The target is a bacterial DUF4314 domain-containing protein.

Target sequence: MGIYIKKEELEALRAEYPPGCRVELVKMDDPYREMPPGLRGVVTGIDDSGSIHVDWQNGSSLAVIFGEDHAVKIGDGEVTVGELLRRYVSHRKEFHFMTPSGYVDLTAQDAEKILAGEMKPKGHPGNPEYAVEMEVQELLGFRCKEADVRDRRGCVSALVY

Starting minibinder: SVLERYKKFLELQAKFIKEAYKKAVKNGGPENPDYQKAVENFLFSLRLIKEAKDKELIEYSRELIERYKDYMFEEDRERLLEVLDSN

Predicted starting complex, target first:
């Protein structure tokens, strides 16, 4: 089931995902090939229907279909925790960050509340009984290289600085 | 510094393993759930450190595993080292 792409949307998509850029699969439900979330690949092109063609690391060339599938660009630079939460909160179950202030373990619901300013995160030393509150902006401002983020089995995790 | 905060954090994880190991030897052995949880927490940290390619934390983690080897069952010490030695 595809959604027709508007001209303006297609132009924006081509600008954002040029051939050669690196992507990570967020969601693709394919009945014939296992395409796990977190799979990475390199964009080869975008067709007129807005499908993003990718050489995936598992050997697949399945396209990311506009309106059905979802992939994100992996940049060469850093990403903040805030950016990771915003990117993945609707598609992943849990977030686990190793921070200088302790482990921060969030469900997607926790992440939504934190992004909305409705909840403060907590960091713990490896035992949740000793968790201590931290300021939202402290958590959201930690960073890591985007390529170093682990995205497996519904969980996004990273060591952040 | 951030590095020193992380070193203290990692040392605390090794101490959690040591304390859980002491109880596991008396009750449940390697399958003791509190001991396995402490090992899994350390494994989780090592995987993230390895993913980040943080050379100083990798080397410090090797030092911790050696320092605390007498408070780990051999299979678990091997699991920890395998994470650090993997490509």
């Amino acid at each position: 089931m595809g959604i027709y792409i508007k001209k303006e949307e297609l132009e924006a998509l081509r600008a954002e995902y040029p051939p050669g850029c690196r992507v990570e699969l967020v969601k693709m439900d394919d009945p014939y090939r296992e395409m796990p979330p977190g799979l990475r690949g390199v964009v080869t092109g975008i067709d007129d229907s807005g499908s993003i063609h990718v050489d995936w690391q598992n050997g697949s060339s399945l396209a990311v279909i506009f309106g059905e599938d979802h992939a994100v660009k992996i940049g060469d630079g850093e990403v903040t925790v805030g950016e990771l939460l915003r990117r993945y909160v609707s598609h992943r179950k849990e977030f686990h960050f190793m921070t200088p202030s302790g482990y921060v373990d969030l469900t997607a619901q926790d992440a939504e509340k934190i992004l909305a300013g409705e909840m403060k995160p907590k960091g713990h030393p490896g035992n949740p009984e000793y968790a201590v509150e931290m300021e939202v902006q402290e958590l959201l401002g930690f960073r890591c290289k985007e390529a170093d983020v682990r995205d497996r089995r519904g969980c996004v995790s990273a060591l952040v600085y | 510094s951030v590095l020193e905060r992380y070193k203290k954090f990692l040392e605390l994880q090794a101490k959690f393993i040591k304390e859980a190991y002491k109880k596991a030897v008396k009750n449940g052995g390697p399958e003791n759930p509190d001991y396995q949880k402490a090992v899994e927490n350390f494994l989780f940290s090592l995987r993230l450190i390895k993913e980040a390619k943080d050379k100083e934390l990798i080397e410090y983690s090797r030092e911790l595993i050696e320092r605390y080897k007498d408070y780990m069952f051999e299979e678990d010490r091997e699991r920890l080292l395998e994470v650090l030695d993997s490509n």

Every structure and binding effect described here is computed, and none has been measured.

## Step 1: positions 44 and 51

What happens with arginine in place of both Phe44 and Glu51, in the binder's second helix?

Result: The predicted effect is positive, and this design becomes the parent, the basis for further changes. Arg44 loses phenylalanine's contacts with target His96 and Ser157, keeps Tyr103 and gains a salt bridge to Asp105. Arg51 gives up contact with target Asp148 and lies against the like-charged Arg150. The salt bridge may outweigh that repulsion, but neither change is tested alone.

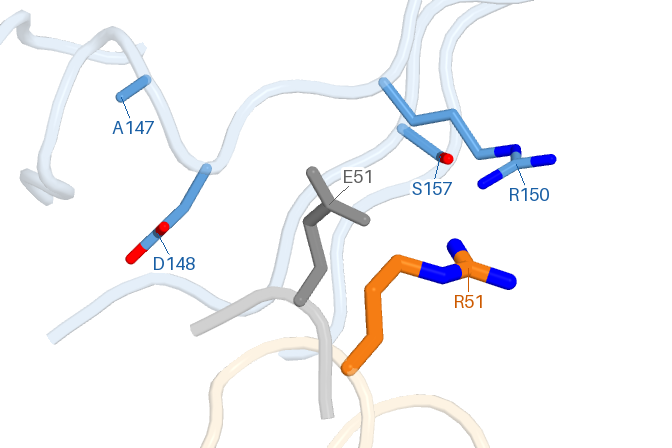
Arginine (orange) in place of Glu51 (gray), with target Ala147, Asp148, Arg150 and Ser157 in blue. Only one of the repeated predictions is pictured each time, with dashes for its possible hydrogen bonds; the discussion ignores those that don't recur across predictions.

## Step 2: position 6

What does aspartate in place of Tyr6 do in the binder's first helix?

Result: It is predicted to weaken binding greatly, and the parent stays. Tyr6 nestles among target Met98, Thr99, Pro100, Leu159 and Tyr161 and hydrogen-bonds to the target's backbone. The variant cannot be placed reliably, perhaps because burying a charge on this largely nonpolar patch is costly.

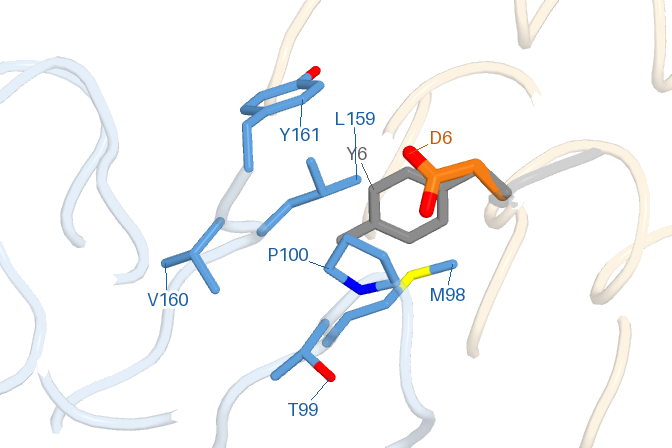
Aspartate in place of Tyr6, overlaid on the parent's pose, with target Met98, Thr99, Pro100, Leu159, Val160 and Tyr161.

## Step 3: position 9

How does the binder fare with leucine in place of Phe9, in its first helix?

Result: The change is expected to enhance affinity and is carried forward. Phenylalanine touches target Met98, Tyr103 and Pro125, whereas leucine rests on Gly102 and Pro125. Binder Leu12 now reaches Pro125 too, suggesting that the smaller side chain lets the helix settle against this target loop.

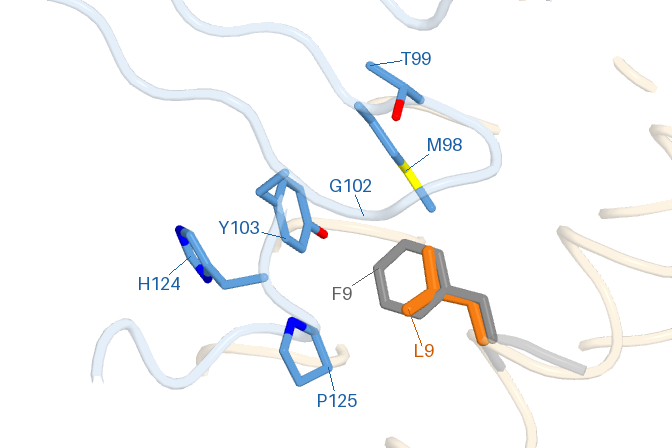
Leucine in place of Phe9, with target Met98, Gly102, Tyr103 and Pro125.

## Step 4: positions 16 and 41

What about glutamine in place of Phe16 and tyrosine in place of Asn41, in the binder's first and second helices?

Result: The pair is predicted to be deleterious and is dropped. Phe16 lies against target Pro125, which glutamine only grazes. Tyr41 contacts target His124, Gly126 and Pro128 but lacks asparagine's hydrogen bond to the Pro125 backbone. Either loss could loosen the hold on this loop.

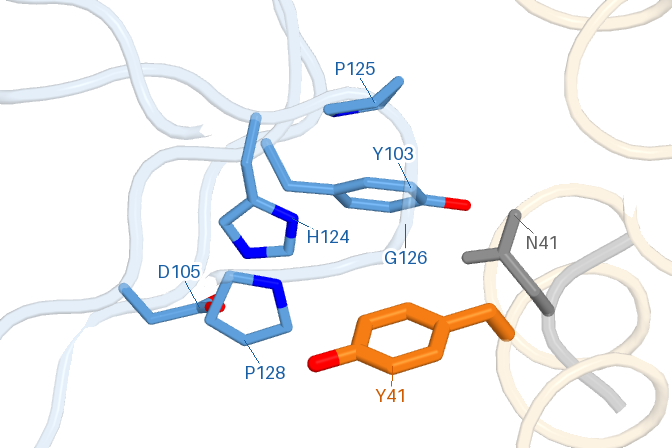
Tyrosine in place of Asn41, with target His124, Pro125, Gly126 and Pro128.

## Step 5: position 52

What follows from lysine in place of Ala52, in the binder's second helix?

Result: It is predicted to destabilize the complex severely, so alanine stays. Ala52 sits just within reach of target Asp148 and Tyr161. With lysine, the binder adopts a different pose in which the new side chain merely brushes target Tyr130. The original site may lack room for a long residue.

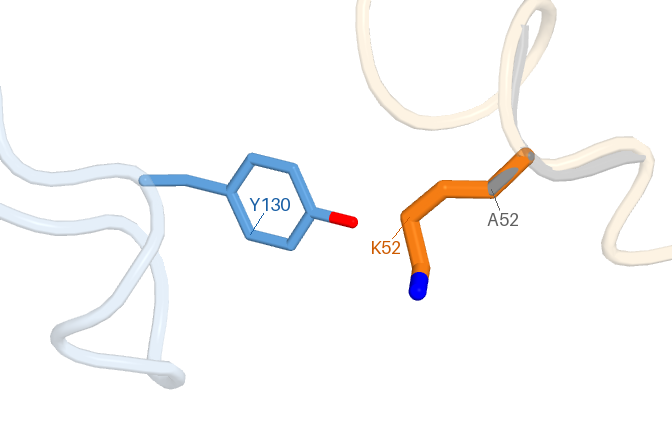
Lysine in place of Ala52, with the parent overlaid on the variant's pose and target Tyr130 drawn.

## Step 6: position 6

What is the effect of leucine in place of the binder's Tyr6?

Result: The change is predicted to be neutral, and the parent stays. Leucine loses the hydrogen bonds to the backbone of target Met98 and Val160 but fills the same nonpolar patch. Hydrophobic contact therefore seems to matter more here than those bonds.

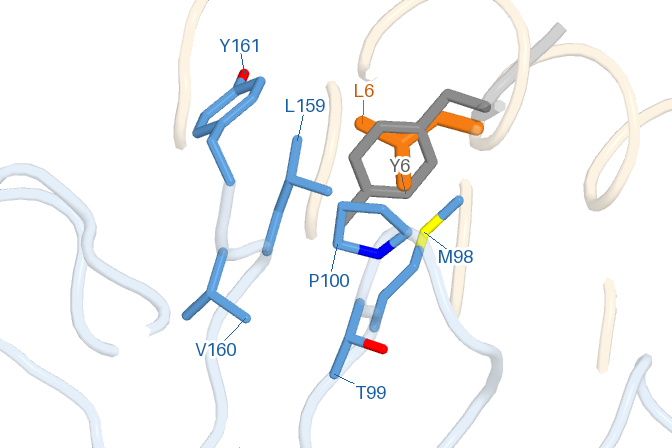
Leucine in place of Tyr6, with target Met98, Pro100, Leu159, Val160 and Tyr161.

## Step 7: positions 6 and 31

What if leucine in place of Tyr6 comes with glycine in place of Glu31, in a binder loop?

Result: Predicted binding is about the same, and neither change is kept. Leucine again covers tyrosine's patch without its hydrogen bonds. Neither glutamate nor glycine at position 31 makes lasting contact with the target, which may explain why that change adds nothing evident.

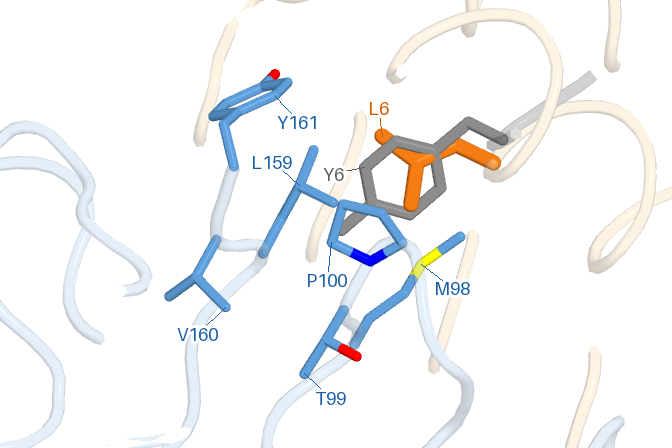
Leucine in place of Tyr6, shown with target Met98, Thr99, Pro100, Leu159 and Tyr161.

## Step 8: positions 6 and 16

How do serine in place of Tyr6 and glutamate in place of Phe16 affect the binder?

Result: The predicted effect is strongly negative, and both are discarded. In the parent, these first-helix rings cover the target's Met98 patch and Pro125, respectively. The variant has no dependable pose. Lost hydrophobic contact is a plausible cause, though each change's share is unknown.

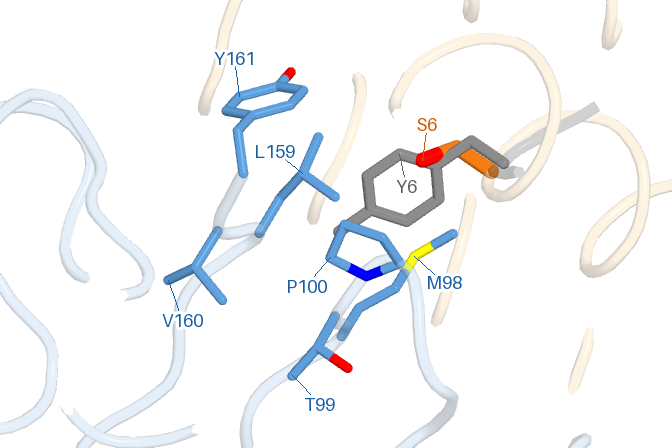
Serine in place of Tyr6, with target Met98, Pro100, Leu159 and Tyr161.

## Step 9: position 6

What does histidine in place of the binder's Tyr6 do?

Result: Affinity is expected to stay about level, and the parent is retained. Histidine keeps contact with target Pro100, Leu159 and Tyr161 and the hydrogen bond to the Val160 backbone, while losing Met98 and Thr99. Its ring apparently covers enough of the patch.

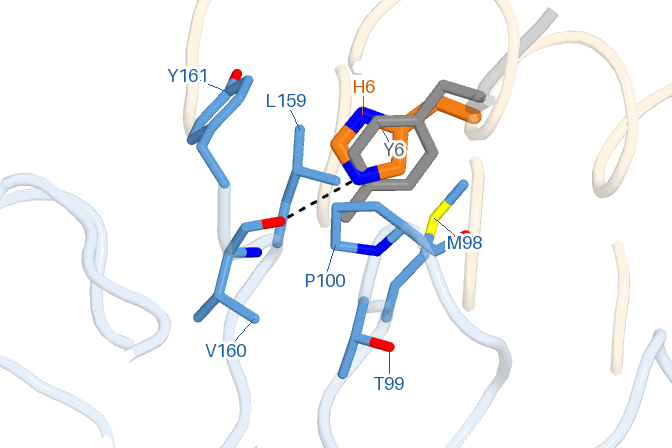
Histidine in place of Tyr6, with target Met98, Pro100, Leu159, Val160 and Tyr161.

## Step 10: position 44

How does lysine in place of the binder's Arg44 compare?

Result: It is expected to reduce affinity, so arginine remains. Arg44 leans on target Tyr103 and pairs with Asp105, while lysine finds no consistent partner. Charge alone seems insufficient, and arginine's longer reach and flat guanidinium group may let it engage both residues.

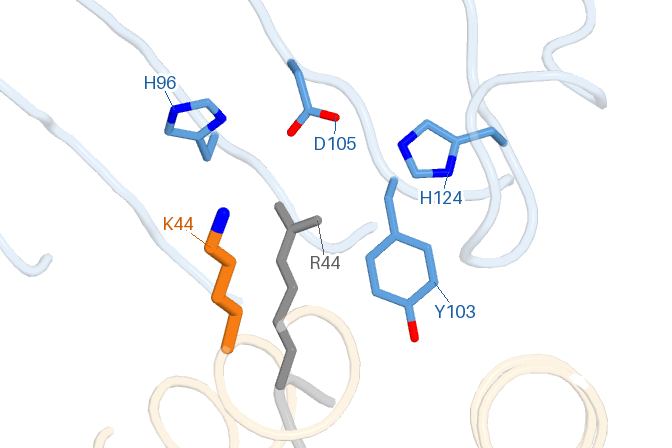
Lysine in place of Arg44, with target His96, Tyr103, Asp105 and His124.

## Step 11: position 5

What comes of tyrosine in place of Arg5, in the binder's first helix?

Result: The change is predicted to be highly deleterious and is set aside. Arg5 rests on target Pro100, hydrogen-bonds to Ser101 and forms a salt bridge with Glu138. Uncharged tyrosine keeps only the proline contact, suggesting that the polar interactions are important.

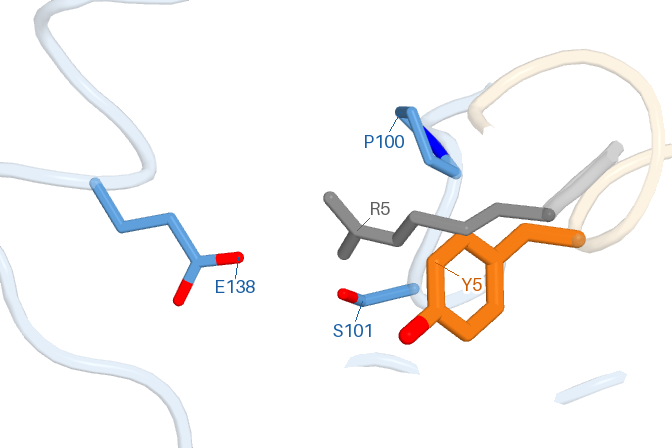
Tyrosine in place of Arg5, with target Pro100, Ser101 and Glu138.

## Step 12: position 52

What about methionine in place of the binder's Ala52?

Result: Binding is predicted to weaken sharply, and the parent stays. Methionine makes fuller contact than alanine, reaching target Asp148 and Leu159, but binder Ile49 loses its own contact with Leu159. As with lysine, extra bulk may keep the helix from seating well.

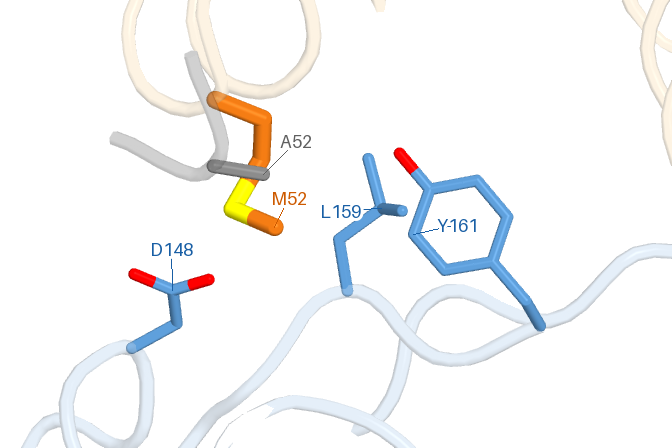
Methionine in place of Ala52, with target Asp148, Leu159 and Tyr161.

## Step 13: positions 6 and 48

What happens when the binder has leucine in place of Tyr6 and, in its second helix, phenylalanine in place of Leu48?

Result: The pair is predicted to stabilize the complex, giving a new parent. Phe48 keeps Leu48's contacts with target Met98, Ala158 and Leu159 and adds His96, Tyr103 and Ser157. Leu6 retains most of tyrosine's packing, without its hydrogen bonds. Since Leu6 alone is predicted to be neutral, the gain probably comes from the phenylalanine ring spreading across the target's strands.

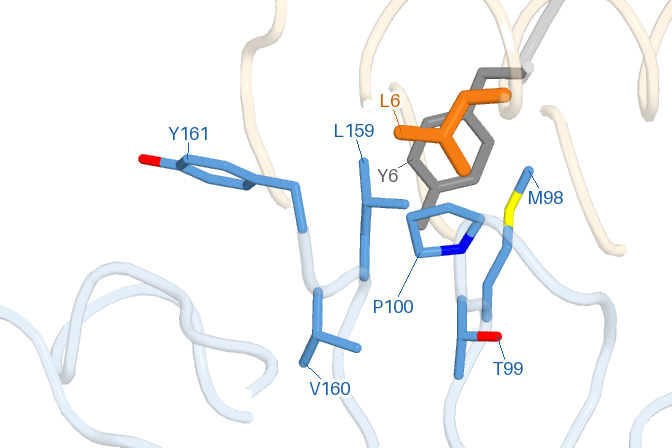
Leucine in place of Tyr6, drawn with target Met98, Pro100, Leu159 and Tyr161.

## Step 14: positions 5 and 45

How does the binder respond to tryptophan in place of Arg5 and methionine in place of Ser45?

Result: Together they are expected to reduce affinity greatly, and neither is kept. In the parent, Arg5 bonds to target Ser101 and Glu138, while Ser45, in the second helix, touches target Met98 and hydrogen-bonds to Tyr103. Lost polar bonds or crowding could be responsible, but the variant's pose is too uncertain to tell.

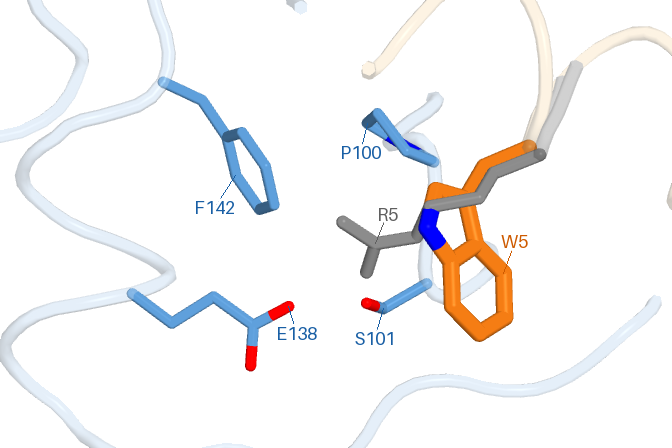
Tryptophan in place of Arg5, overlaid on the parent's pose, with target Pro100, Ser101, Glu138 and Phe142.

## Step 15: positions 9 and 37

What do tyrosine in place of Leu9 and isoleucine in place of Lys37 do to the binder?

Result: The predicted effect is large and negative, so the parent stands. Tyr9 keeps target Gly102 and Pro125 but trades Met98 for Ser101 and Tyr103, while binder Phe48 loses Tyr103. In the second helix, Lys37 skims target Gly126 and Asn127, whereas isoleucine has no regular contact. Binder Asn41 also loses its hydrogen bond to Asn127. Either change could be disturbing its neighbours.

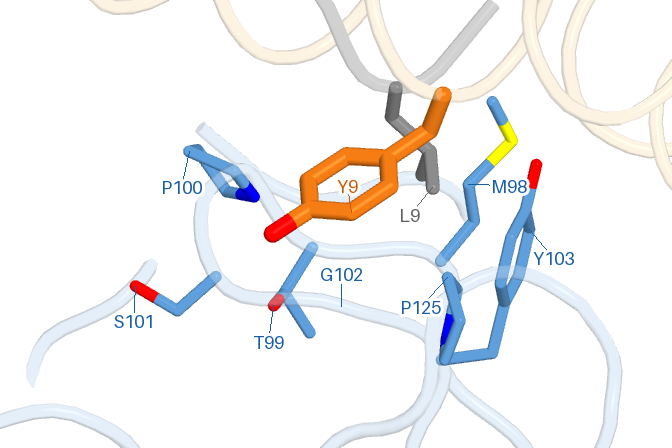
Tyrosine in place of Leu9, with target Met98, Ser101, Gly102, Tyr103 and Pro125.

## What does this target want from a binder?

The best design comes from step 13 and is predicted to bind far better than the starting one. It carries leucine in place of both Tyr6 and Phe9, arginine in place of both Phe44 and Glu51, and phenylalanine in place of Leu48.

Final sequence: SVLERLKKLLELQAKFIKEAYKKAVKNGGPENPDYQKAVENFLRSLRFIKRAKDKELIEYSRELIERYKDYMFEEDRERLLEVLDSN

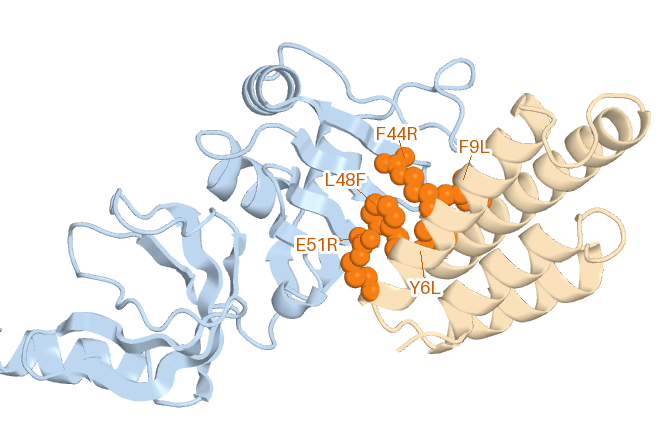
The final complex, with the target pale blue, the binder pale orange and side chains that differ from the start as orange spheres.

In the binder's first helix, the predictions favor arginine at position 5, reaching target Ser101 and Glu138. Position 6 accepts tyrosine, leucine or histidine, each covering target Pro100, Leu159 and Tyr161. Leucine is preferred to phenylalanine at position 9, where it joins binder Leu12 and Phe16 around target Pro125.

In the second helix, they favor arginine over lysine at position 44, beside target Tyr103 and Asp105, phenylalanine at 48 across the strands, and small alanine at 52. Binder Asn41 and Ser45 supply hydrogen bonds, though neither is tested alone, and Arg51 has no demonstrated benefit of its own.

The predictions argue against aspartate at binder position 6, long side chains at 52 and aromatic replacements for Arg5.